# Editing a nanobody against a WSC domain-containing protein

A tryptophan sits near the start of the target's chain, on a strand whose backbone can pair with a binder's loop. The target is a WSC domain-containing protein from Elysia marginata, and the binder is a 122-residue nanobody. All structures and outcomes here come from computation, and none from experiment.

Target sequence: MALWMGCYHSTGDADVFPNTGMVNLRSQIDWNLWKRVGHGEDIIKKCGEEALKKGVHNFGVEFYGECYFGNSPDYSQREVQTSDGCDQHCKWDVGGPDTMVIYNLVWDDRRKTQ

Starting nanobody: QVQLVESGGGSVQPGESLRLSCQASGRDFNLMIFAWYRQAPGKQRELVARILPPGVPTYGDSAWGRFTISRDNTRNTVYLQMTSLNVEDTAVYYCNGERKVFFFGLRSDEYWGRGTQVTVSS

Predicted complex (target, then binder):
């Protein structure tokens, strides 16, 4: 189970998730799925599965499908707000250009977390 | 099934302080993002403060340096400590709760309280 933790200004800077390798899943995006359900469901799922495989509790999604991983994301990055003019970069519940949506993996049932 | 009830509003003079409380009922308080919004007469509702499940706060421009949001998971309560109040802070203050969870798809729930009036007058 992944909790949405907000959308933040980011430039792909490793400071949000230092010392983790990025996994680029942008080529795997099913855009028709996104239009149908209103969010980046397939990418959120795949990034979450990679976070579980890596044994970490947080992941961030930048630029639609670039996944970053860690246990202590830096929330000091400025959160995107409507006044920024950048809120459309977060509309799929994943980050867009220069934005990242952060998720926290929390209490899943045993089947989900295995 | 989450209900939010604000309290602590009232009339005060400029420079005084107030502490607003938002009592949440229902399950999974620790999974929710809470926020305070306010709406003055004739104006649009604006974000005052937001607090993430682990307790990390974010503030809107109107609250900078004067207001503090906090949460108490044992009492299922969210607070807004307001200091150095001025006339421009006169508004109805609303508690907002949001839970956005990915579990076999995305589920998004949002809840609003009925609001509490804050009046600052000299």
């Amino acid at each position: 189970m992944a909790l949405w933790m907000g959308c933040y200004h980011s430039t792909g800077d490793a400071d949000v998730f230092p010392n983790t390798g990025m996994v680029n899943l942008r080529s795997q995006i099913d855009w028709n799925l996104w239009k149908r359900v209103g969010h980046g469901e397939d990418i959120i799922k795949k990034c979450g599965e990679e976070a579980l495989k890596k044994g970490v509790h947080n992941f961030g999604v930048e630029f639609y499908g670039e996944c970053y991983f860690g246990n202590s994301p830096d929330y000091s990055q400025r959160e995107v707000q409507t006044s920024d003019g950048c809120d459309q970069h977060c509309k799929w519940d994943v980050g867009g250009p220069d934005t990242m949506v952060i998720y926290n993996l929390v209490w899943d049932d045993r089947r989900k977390t295995q | 099934q989450v209900q939010l009830v604000e309290s602590g509003g009232g009339s005060v003079q400029p420079g005084e302080s107030l502490r607003l409380s938002c009592q949440a009922s229902g399950r999974d308080f620790n999974l929710m993002i809470f926020a305070w919004y306010r709406q003055a007469p004739g104006k649009q509702r604006e974000l005052v403060a937001r607090i993430l499940p682990p307790g990390v706060p974010t503030y809107g421009d109107s609250a900078w340096g004067r207001f503090t949001i906090s949460r108490d998971n044992t009492r299922n309560t969210v607070y807004l400590q307001m200091t150095s109040l001025n006339v421009e802070d006169t508004a109805v203050y609303y508690c907002n709760g949001e839970r956005k969870v990915f579990f076999f798809g995305l589920r998004s729930d949002e809840y609003w309280g009925r609001g509490t009036q804050v009046t600052v007058s000299s």

Numbering runs sequentially along each chain, with no antibody scheme. That tryptophan is the target's Trp4. The nanobody's third binding loop, CDR3, runs alongside it and reaches the helix carrying Glu41 and Ile44. CDR1 meets the target's Leu3 and Trp4, while CDR2 lies against Met5, Tyr75 and Glu79. Each mutant is built on the running best, initially the starting nanobody.

1. L106Y replaces a CDR3 leucine that rests against the target's His39 and Asp93. Computationally, the binder carrying it binds comparably to the running best, which stays as it is. The tyrosine keeps His39 but lets go of Asp93, so the larger ring appears to offer no advantage.

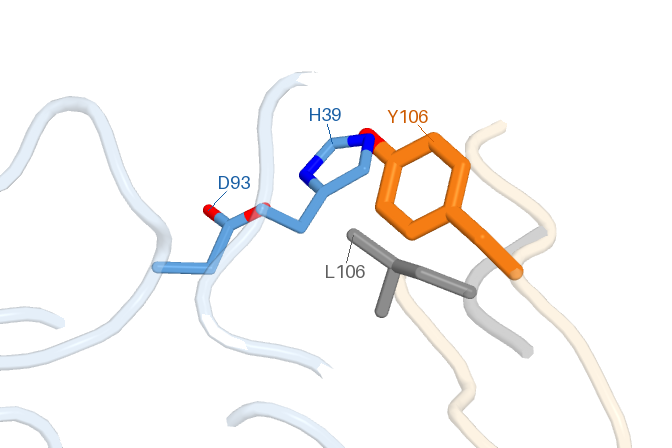
L106Y beside the target's His39 and Asp93, with the old side chain in gray, the new one in orange and target residues in blue. In every panel, a dashed line is a polar contact in that particular model; a bond that most other predictions lack is treated as absent in the text.

2. G105R/D109E changes two CDR3 residues: Gly105, which grazes the target's Glu41, and Asp109, which has no lasting contact. Scored against the running best, its predicted binding is equivalent, and neither edit is kept. The pose shifts, and the backbone of the binder's Leu106 gains a hydrogen bond to Glu41. Despite its opposite charge, Arg105 only brushes that glutamate.

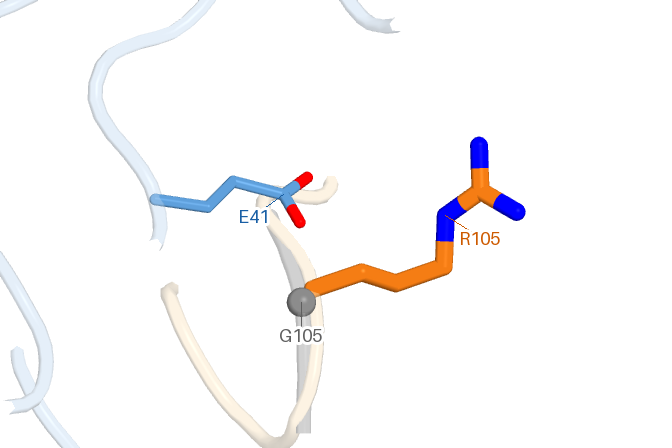
G105R near the target's Glu41.

3. G105R/L106I pairs the same arginine with an edit to the leucine lying on the target's His39 and Asp93. With these edits, predicted binding improves, and this becomes the running best. Ile106 contacts His39 and Ile44 and hydrogen-bonds to Glu41 through its backbone, while the binder's Lys100 settles against Asp93. The branched side chain may suit the nonpolar Ile44, though neither edit is tested alone.

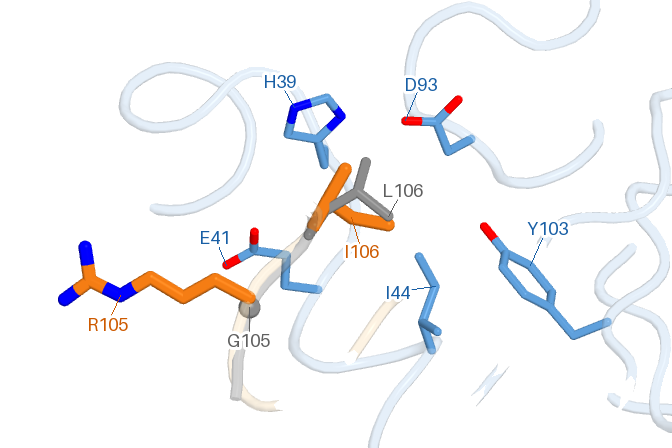
G105R/L106I with the target's His39, Glu41, Ile44, Asp93 and Tyr103.

4. P53V/F104G replaces a CDR2 proline touching the target's Leu3 and Met5, and a CDR3 phenylalanine that hardly reaches Glu41. The pair likely makes a tighter binder, by prediction, and both edits are carried forward. Val53 keeps the proline's partners, Gly104 remains marginal, and the binder's Leu52 trades Met5 for Tyr8 and Glu79. Removing a rigid proline and a little-used ring may let the loops settle, but the credit cannot be divided.

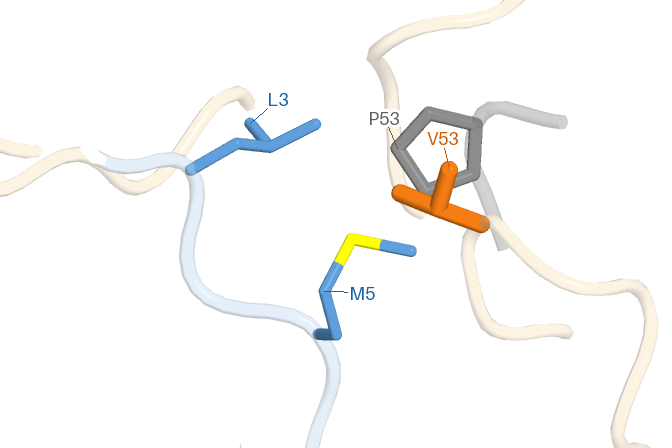
P53V against the target's Leu3 and Met5.

5. G104S adds a small side chain to that new glycine, which just skims the target's Glu41. The variant is expected to bind less tightly than the running best and is dropped. Ser104 touches Met1, the pose moves, and the binder's Phe102 leaves Glu41 for His39, Asp93 and Tyr103. The loop may depend on a bend that glycine adopts more easily.

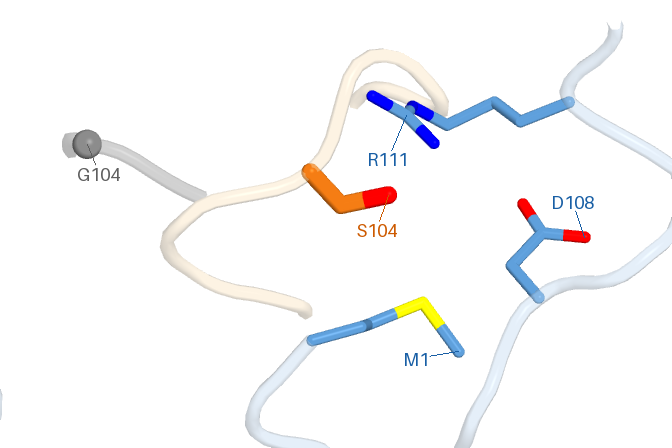
G104S near the target's Met1, Asp108 and Arg111, with the old binder laid onto the new pose.

6. K100Y replaces a CDR3 lysine that lies against the target's Trp4, pairs with it backbone to backbone, and forms a salt bridge with Asp93. The edit seems to diminish predicted affinity sharply and is discarded. No reliable pose emerges. Tyrosine could in principle lie against a tryptophan, but it lacks a positive charge to offer Asp93, a plausible reason for the loss.

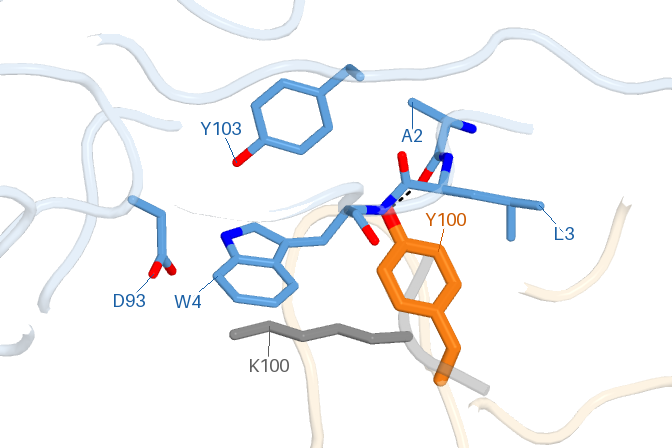
K100Y with the target's Ala2, Leu3, Trp4, Asp93 and Tyr103.

7. F102Y/I106E edits two CDR3 residues. Phe102 bonds to the backbone of the target's Ala2 and leans on Glu41, Ile44 and Lys45; Ile106 touches His39, Ile44 and Asp93 and bonds to Glu41. Computationally, the mutant compares unfavorably with the running best, which stands. In a shifted pose, Tyr102 hydrogen-bonds to Asp93, while Glu106 moves to Met1 and Asp108. Lost nonpolar packing and the neighboring negative charges may outweigh the new bond.

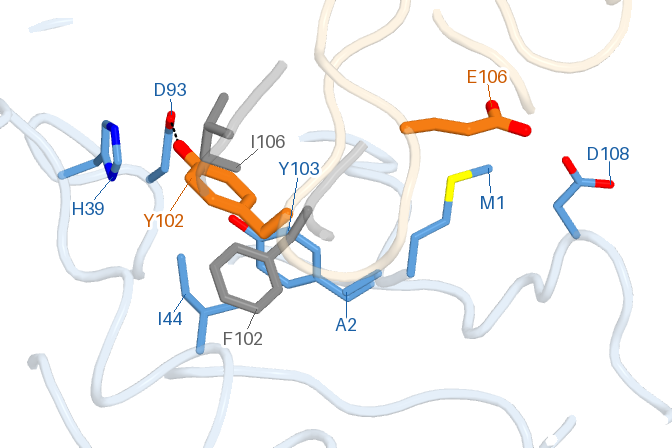
F102Y/I106E among the target's Met1, Ala2, His39, Ile44, Asp93, Tyr103 and Asp108.

8. I106Y again puts tyrosine at 106, now replacing the isoleucine against the target's His39, Ile44 and Asp93. Its computed binding is worse than that of the running best, so isoleucine stays. The tyrosine keeps those partners and the backbone bond to Glu41, and adds packing on Glu41 and Tyr103. The contacts do not explain the decline, and touching more of the target is no guarantee of a better fit.

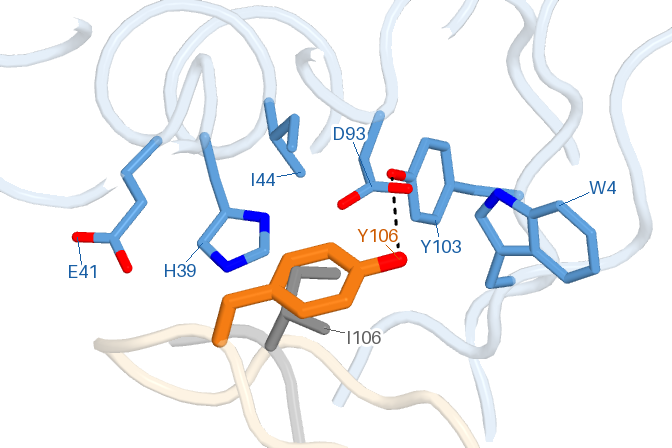
I106Y with the target's Trp4, His39, Glu41, Ile44, Asp93 and Tyr103.

9. F102H/F103D replaces the CDR3 phenylalanines that lie on the target's helix and on Met1, respectively. If these edits were made, predicted binding would be severely compromised, so both are left behind. His102 retains Ile44 and the bond to Ala2 but loses Glu41 and Lys45, while Asp103 still meets Met1. Polar side chains are probably poor partners for isoleucine and methionine, though either edit could dominate.

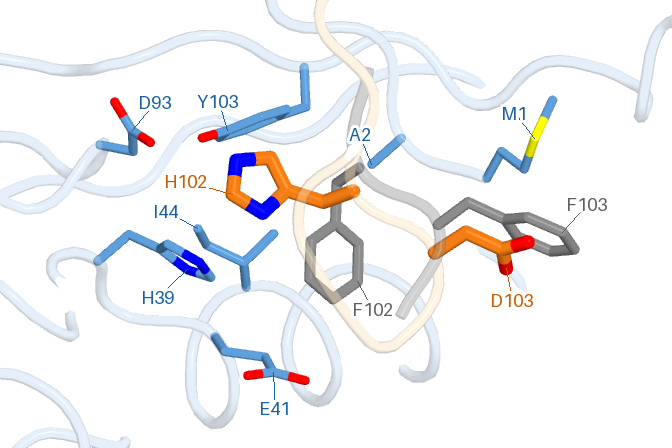
F102H/F103D with the target's Met1, Ala2, Glu41, Ile44 and neighboring residues.

10. F102D changes only the ring that leans on the target's Glu41, Ile44 and Lys45. The prediction is a much looser binder, and the running best holds. The mutant cannot be placed with confidence. Aspartate would remove the nonpolar cover from Ile44 and bring a negative charge toward Glu41, which nearby Lys45 apparently cannot offset.

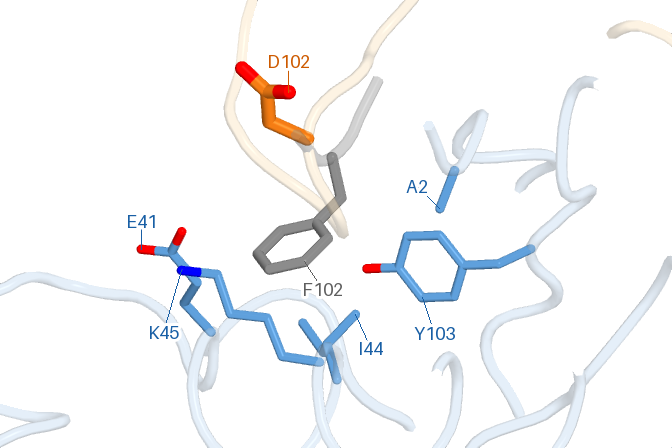
F102D with the target's Ala2, Glu41, Ile44, Lys45 and Tyr103.

11. L52V/K100E shortens the CDR2 leucine touching the target's Tyr8 and Glu79, and reverses the charge of the lysine at Trp4 and Asp93. This variant should, by computation, bind far less tightly and is set aside. It has no dependable pose. Repulsion between Glu100 and Asp93 is a likely cause, although the valine may contribute.

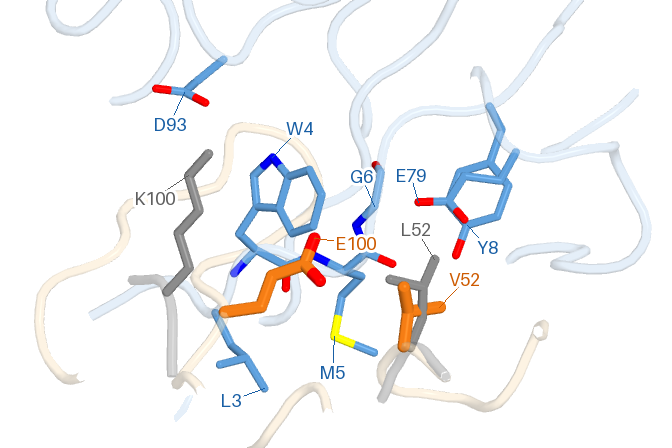
L52V/K100E laid onto the earlier design's pose, near the target's Trp4, Tyr8, Glu79 and Asp93.

12. I33Y/L52R replaces a CDR1 isoleucine on the target's Trp4, along with the leucine at Tyr8 and Glu79. Modelled affinity seems to fall steeply, and neither edit is kept. Tyr33 stays on Trp4, and Arg52 joins it there while forming a salt bridge with Glu79. However, binder residues 52 and 56 both lose Tyr8, and Thr58 loses its hydrogen bond to Glu79. The two larger side chains may crowd this area.

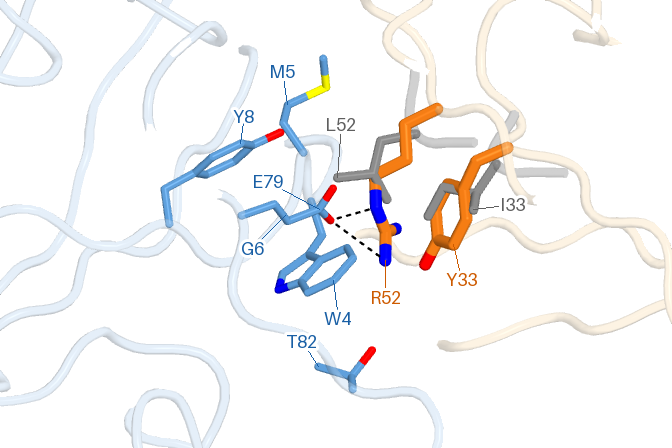
I33Y/L52R with the target's Trp4, Met5, Gly6, Tyr8, Glu79 and Thr82.

13. K100L/R105H swaps out the lysine bridging to the target's Asp93 and the arginine at the fringe of Glu41. Computationally, this binder compares very unfavorably with the running best, which is retained. No trustworthy pose is found. The histidine's share is unknown, but the result fits the earlier edits at 100: a nonpolar chain probably cannot substitute for the charged tip.

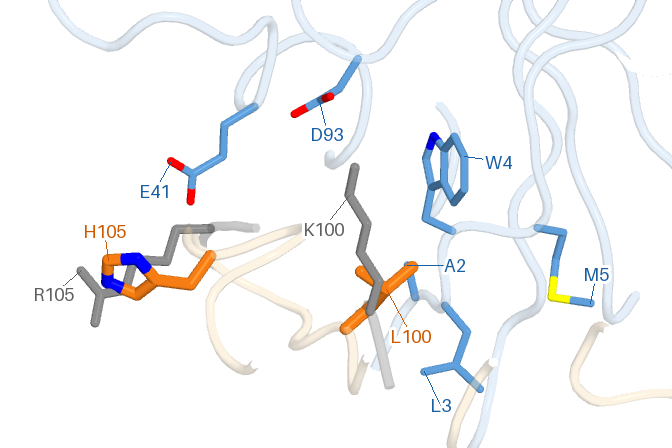
K100L/R105H with the target's Ala2, Leu3, Trp4, Met5, Glu41 and Asp93.

14. R50F/F102L removes a CDR2 arginine salt-bridged to the target's Glu79 and the phenylalanine on the helix. Against the running best, its predicted binding is far worse, and it goes no further. Phe50 only grazes Thr82, whereas Leu102 preserves all the old ring's partners. The missing salt bridge is the more visible change, but leucine's smaller surface could also matter.

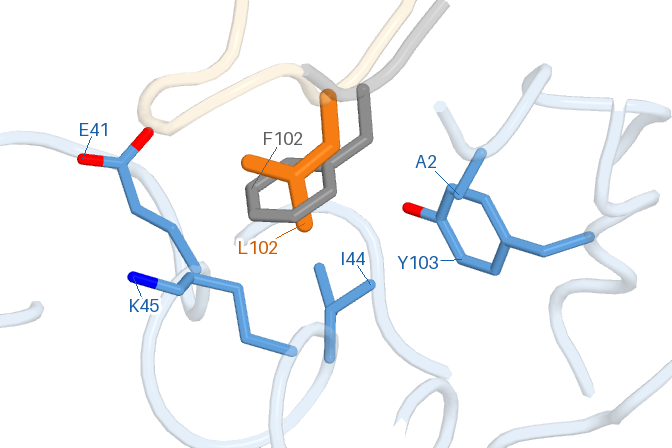
F102L with the target's Ala2, Glu41, Ile44, Lys45 and Tyr103.

15. L52S edits, on its own, the CDR2 leucine resting on the target's Tyr8 and Glu79. With this edit, binding is expected to be compromised, so leucine remains. Serine scarcely reaches Met5, Tyr8 or Glu79, and the binder's Val56 and Thr58 lose their holds on Tyr8 and Glu79, respectively. Leucine's nonpolar bulk probably helps seat this stretch of the loop.

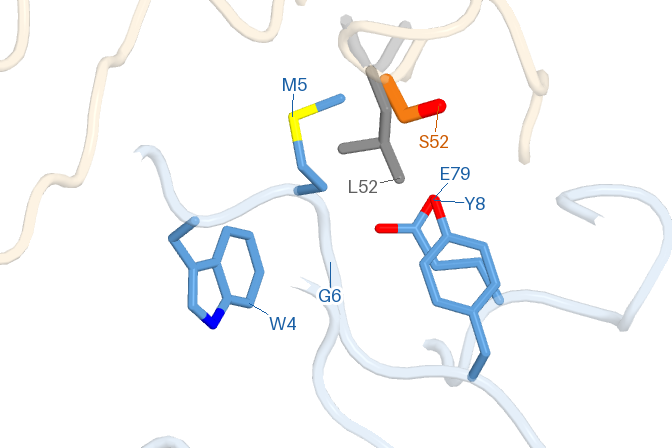
L52S with the target's Trp4, Met5, Gly6, Tyr8 and Glu79.

16. P54Y/V101F puts aromatic rings in place of a CDR2 proline on the target's Met5 and Tyr75 and a CDR3 valine on Met1 and Leu3. It likely makes a looser binder in the model and is not adopted. Both rings keep the old partners, but the binder's Val53 loses Leu3 and Val56 loses Tyr8. The added bulk may push these neighbors away.

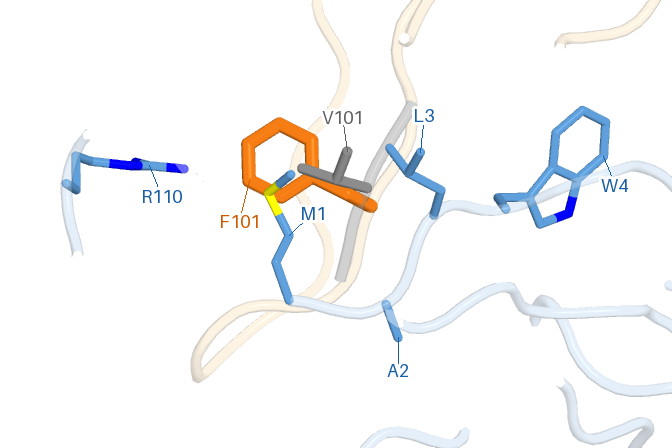
V101F with the target's Met1, Ala2, Leu3, Trp4 and Arg110.

17. R99S shortens a CDR3 arginine that makes only glancing contact with the target's Leu3. The variant is expected to bind less tightly than the running best and is dropped. Ser99 has no stable contact, and the binder's Val56 slips off Tyr8, although its Asp28 now meets the target's Arg110. The arginine's long carbon chain may provide support that serine cannot.

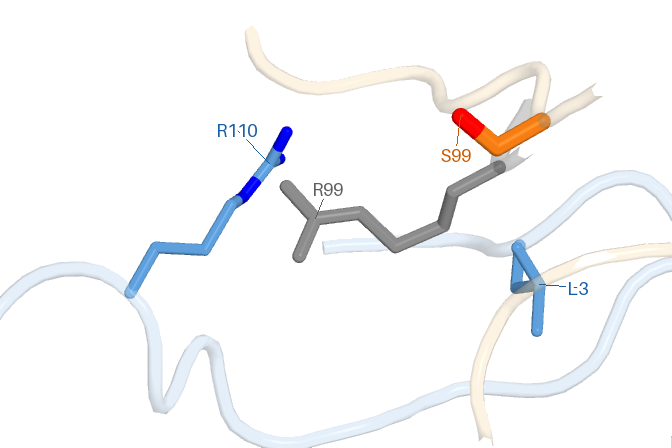
R99S near the target's Leu3 and Arg110.

18. R99L gives that same arginine, at the edge of the target's Leu3, a nonpolar replacement. It seems to enhance predicted affinity and becomes the running best. Leu99 also just brushes Leu3, so the contacts do not account for the gain. Leucine may keep the bulk that serine lacks while shedding a positive charge in the vicinity of the target's Arg110.

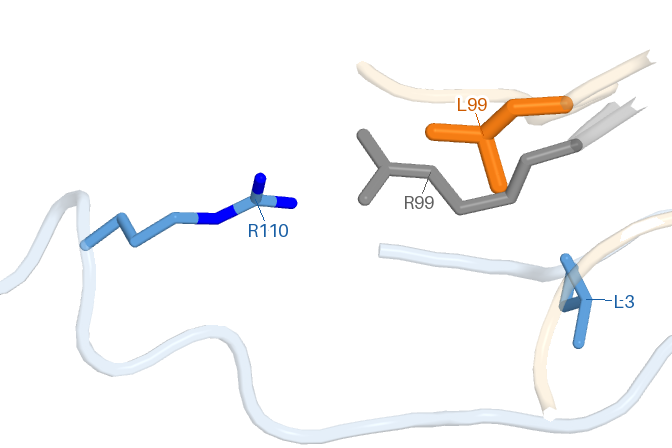
R99L near the target's Leu3 and Arg110.

19. L31F/D109E enlarges a CDR1 leucine on the target's Leu3 and lengthens the CDR3 aspartate that has no steady partner. Computationally, it binds comparably to the running best, which is unchanged. Phe31 still rests on Leu3, Glu109 stays clear of the target, and the binder's Ile106 loses Asp93. Either nonpolar side chain appears adequate at 31.

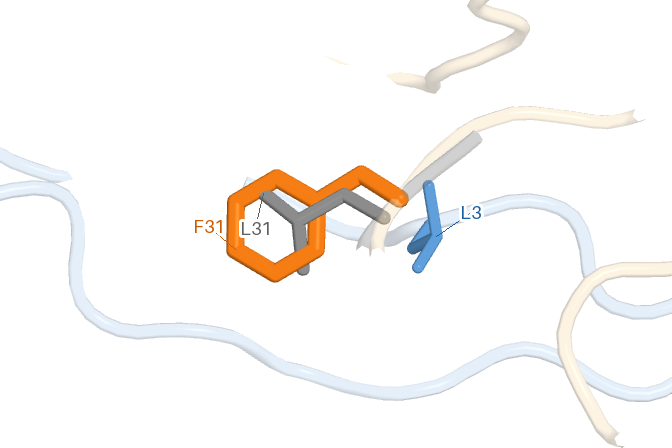
L31F against the target's Leu3.

The best design overall is mutant 18, carrying P53V/R99L/F104G/G105R/L106I. It is predicted to bind far better than the starting nanobody, with a confidently modelled interface.

Final nanobody: QVQLVESGGGSVQPGESLRLSCQASGRDFNLMIFAWYRQAPGKQRELVARILVPGVPTYGDSAWGRFTISRDNTRNTVYLQMTSLNVEDTAVYYCNGELKVFFGRIRSDEYWGRGTQVTVSS

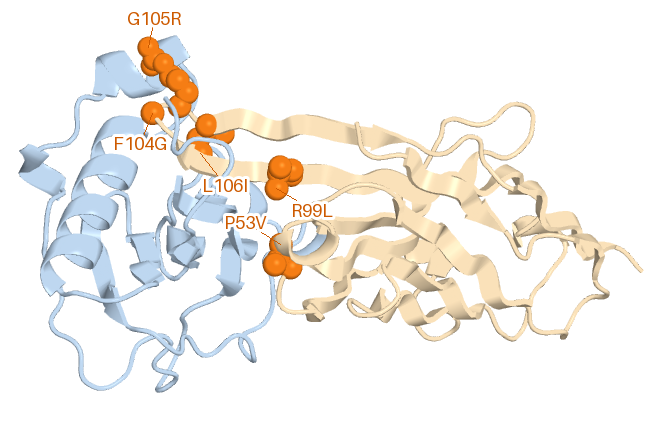
The final complex, with the target in pale blue, the binder in pale orange and side chains that differ from the start as orange spheres.

For this target, the predictions favor a CDR3 that pairs its backbone with the target's Ala2 and Trp4. Binder position 100 calls for lysine, which lies along Trp4 and meets the charge of Asp93. Position 102 favors phenylalanine against Glu41, Ile44 and Lys45, and 106 favors a compact isoleucine beside His39 and Ile44. Glycine is preferred to serine at 104, and leucine to arginine or serine at 99.

Around that core, the favored design covers the target's Met1, Leu3, Trp4 and Met5 with nonpolar side chains at binder positions 31, 33, 53, 54, 101 and 103, and keeps Leu52 against Tyr8. The predictions argue against removing the positive charge at 100, placing an acid at 102 or shrinking 52 to serine. They also caution against adding bulk or a new polar bond at the expense of packing already in place.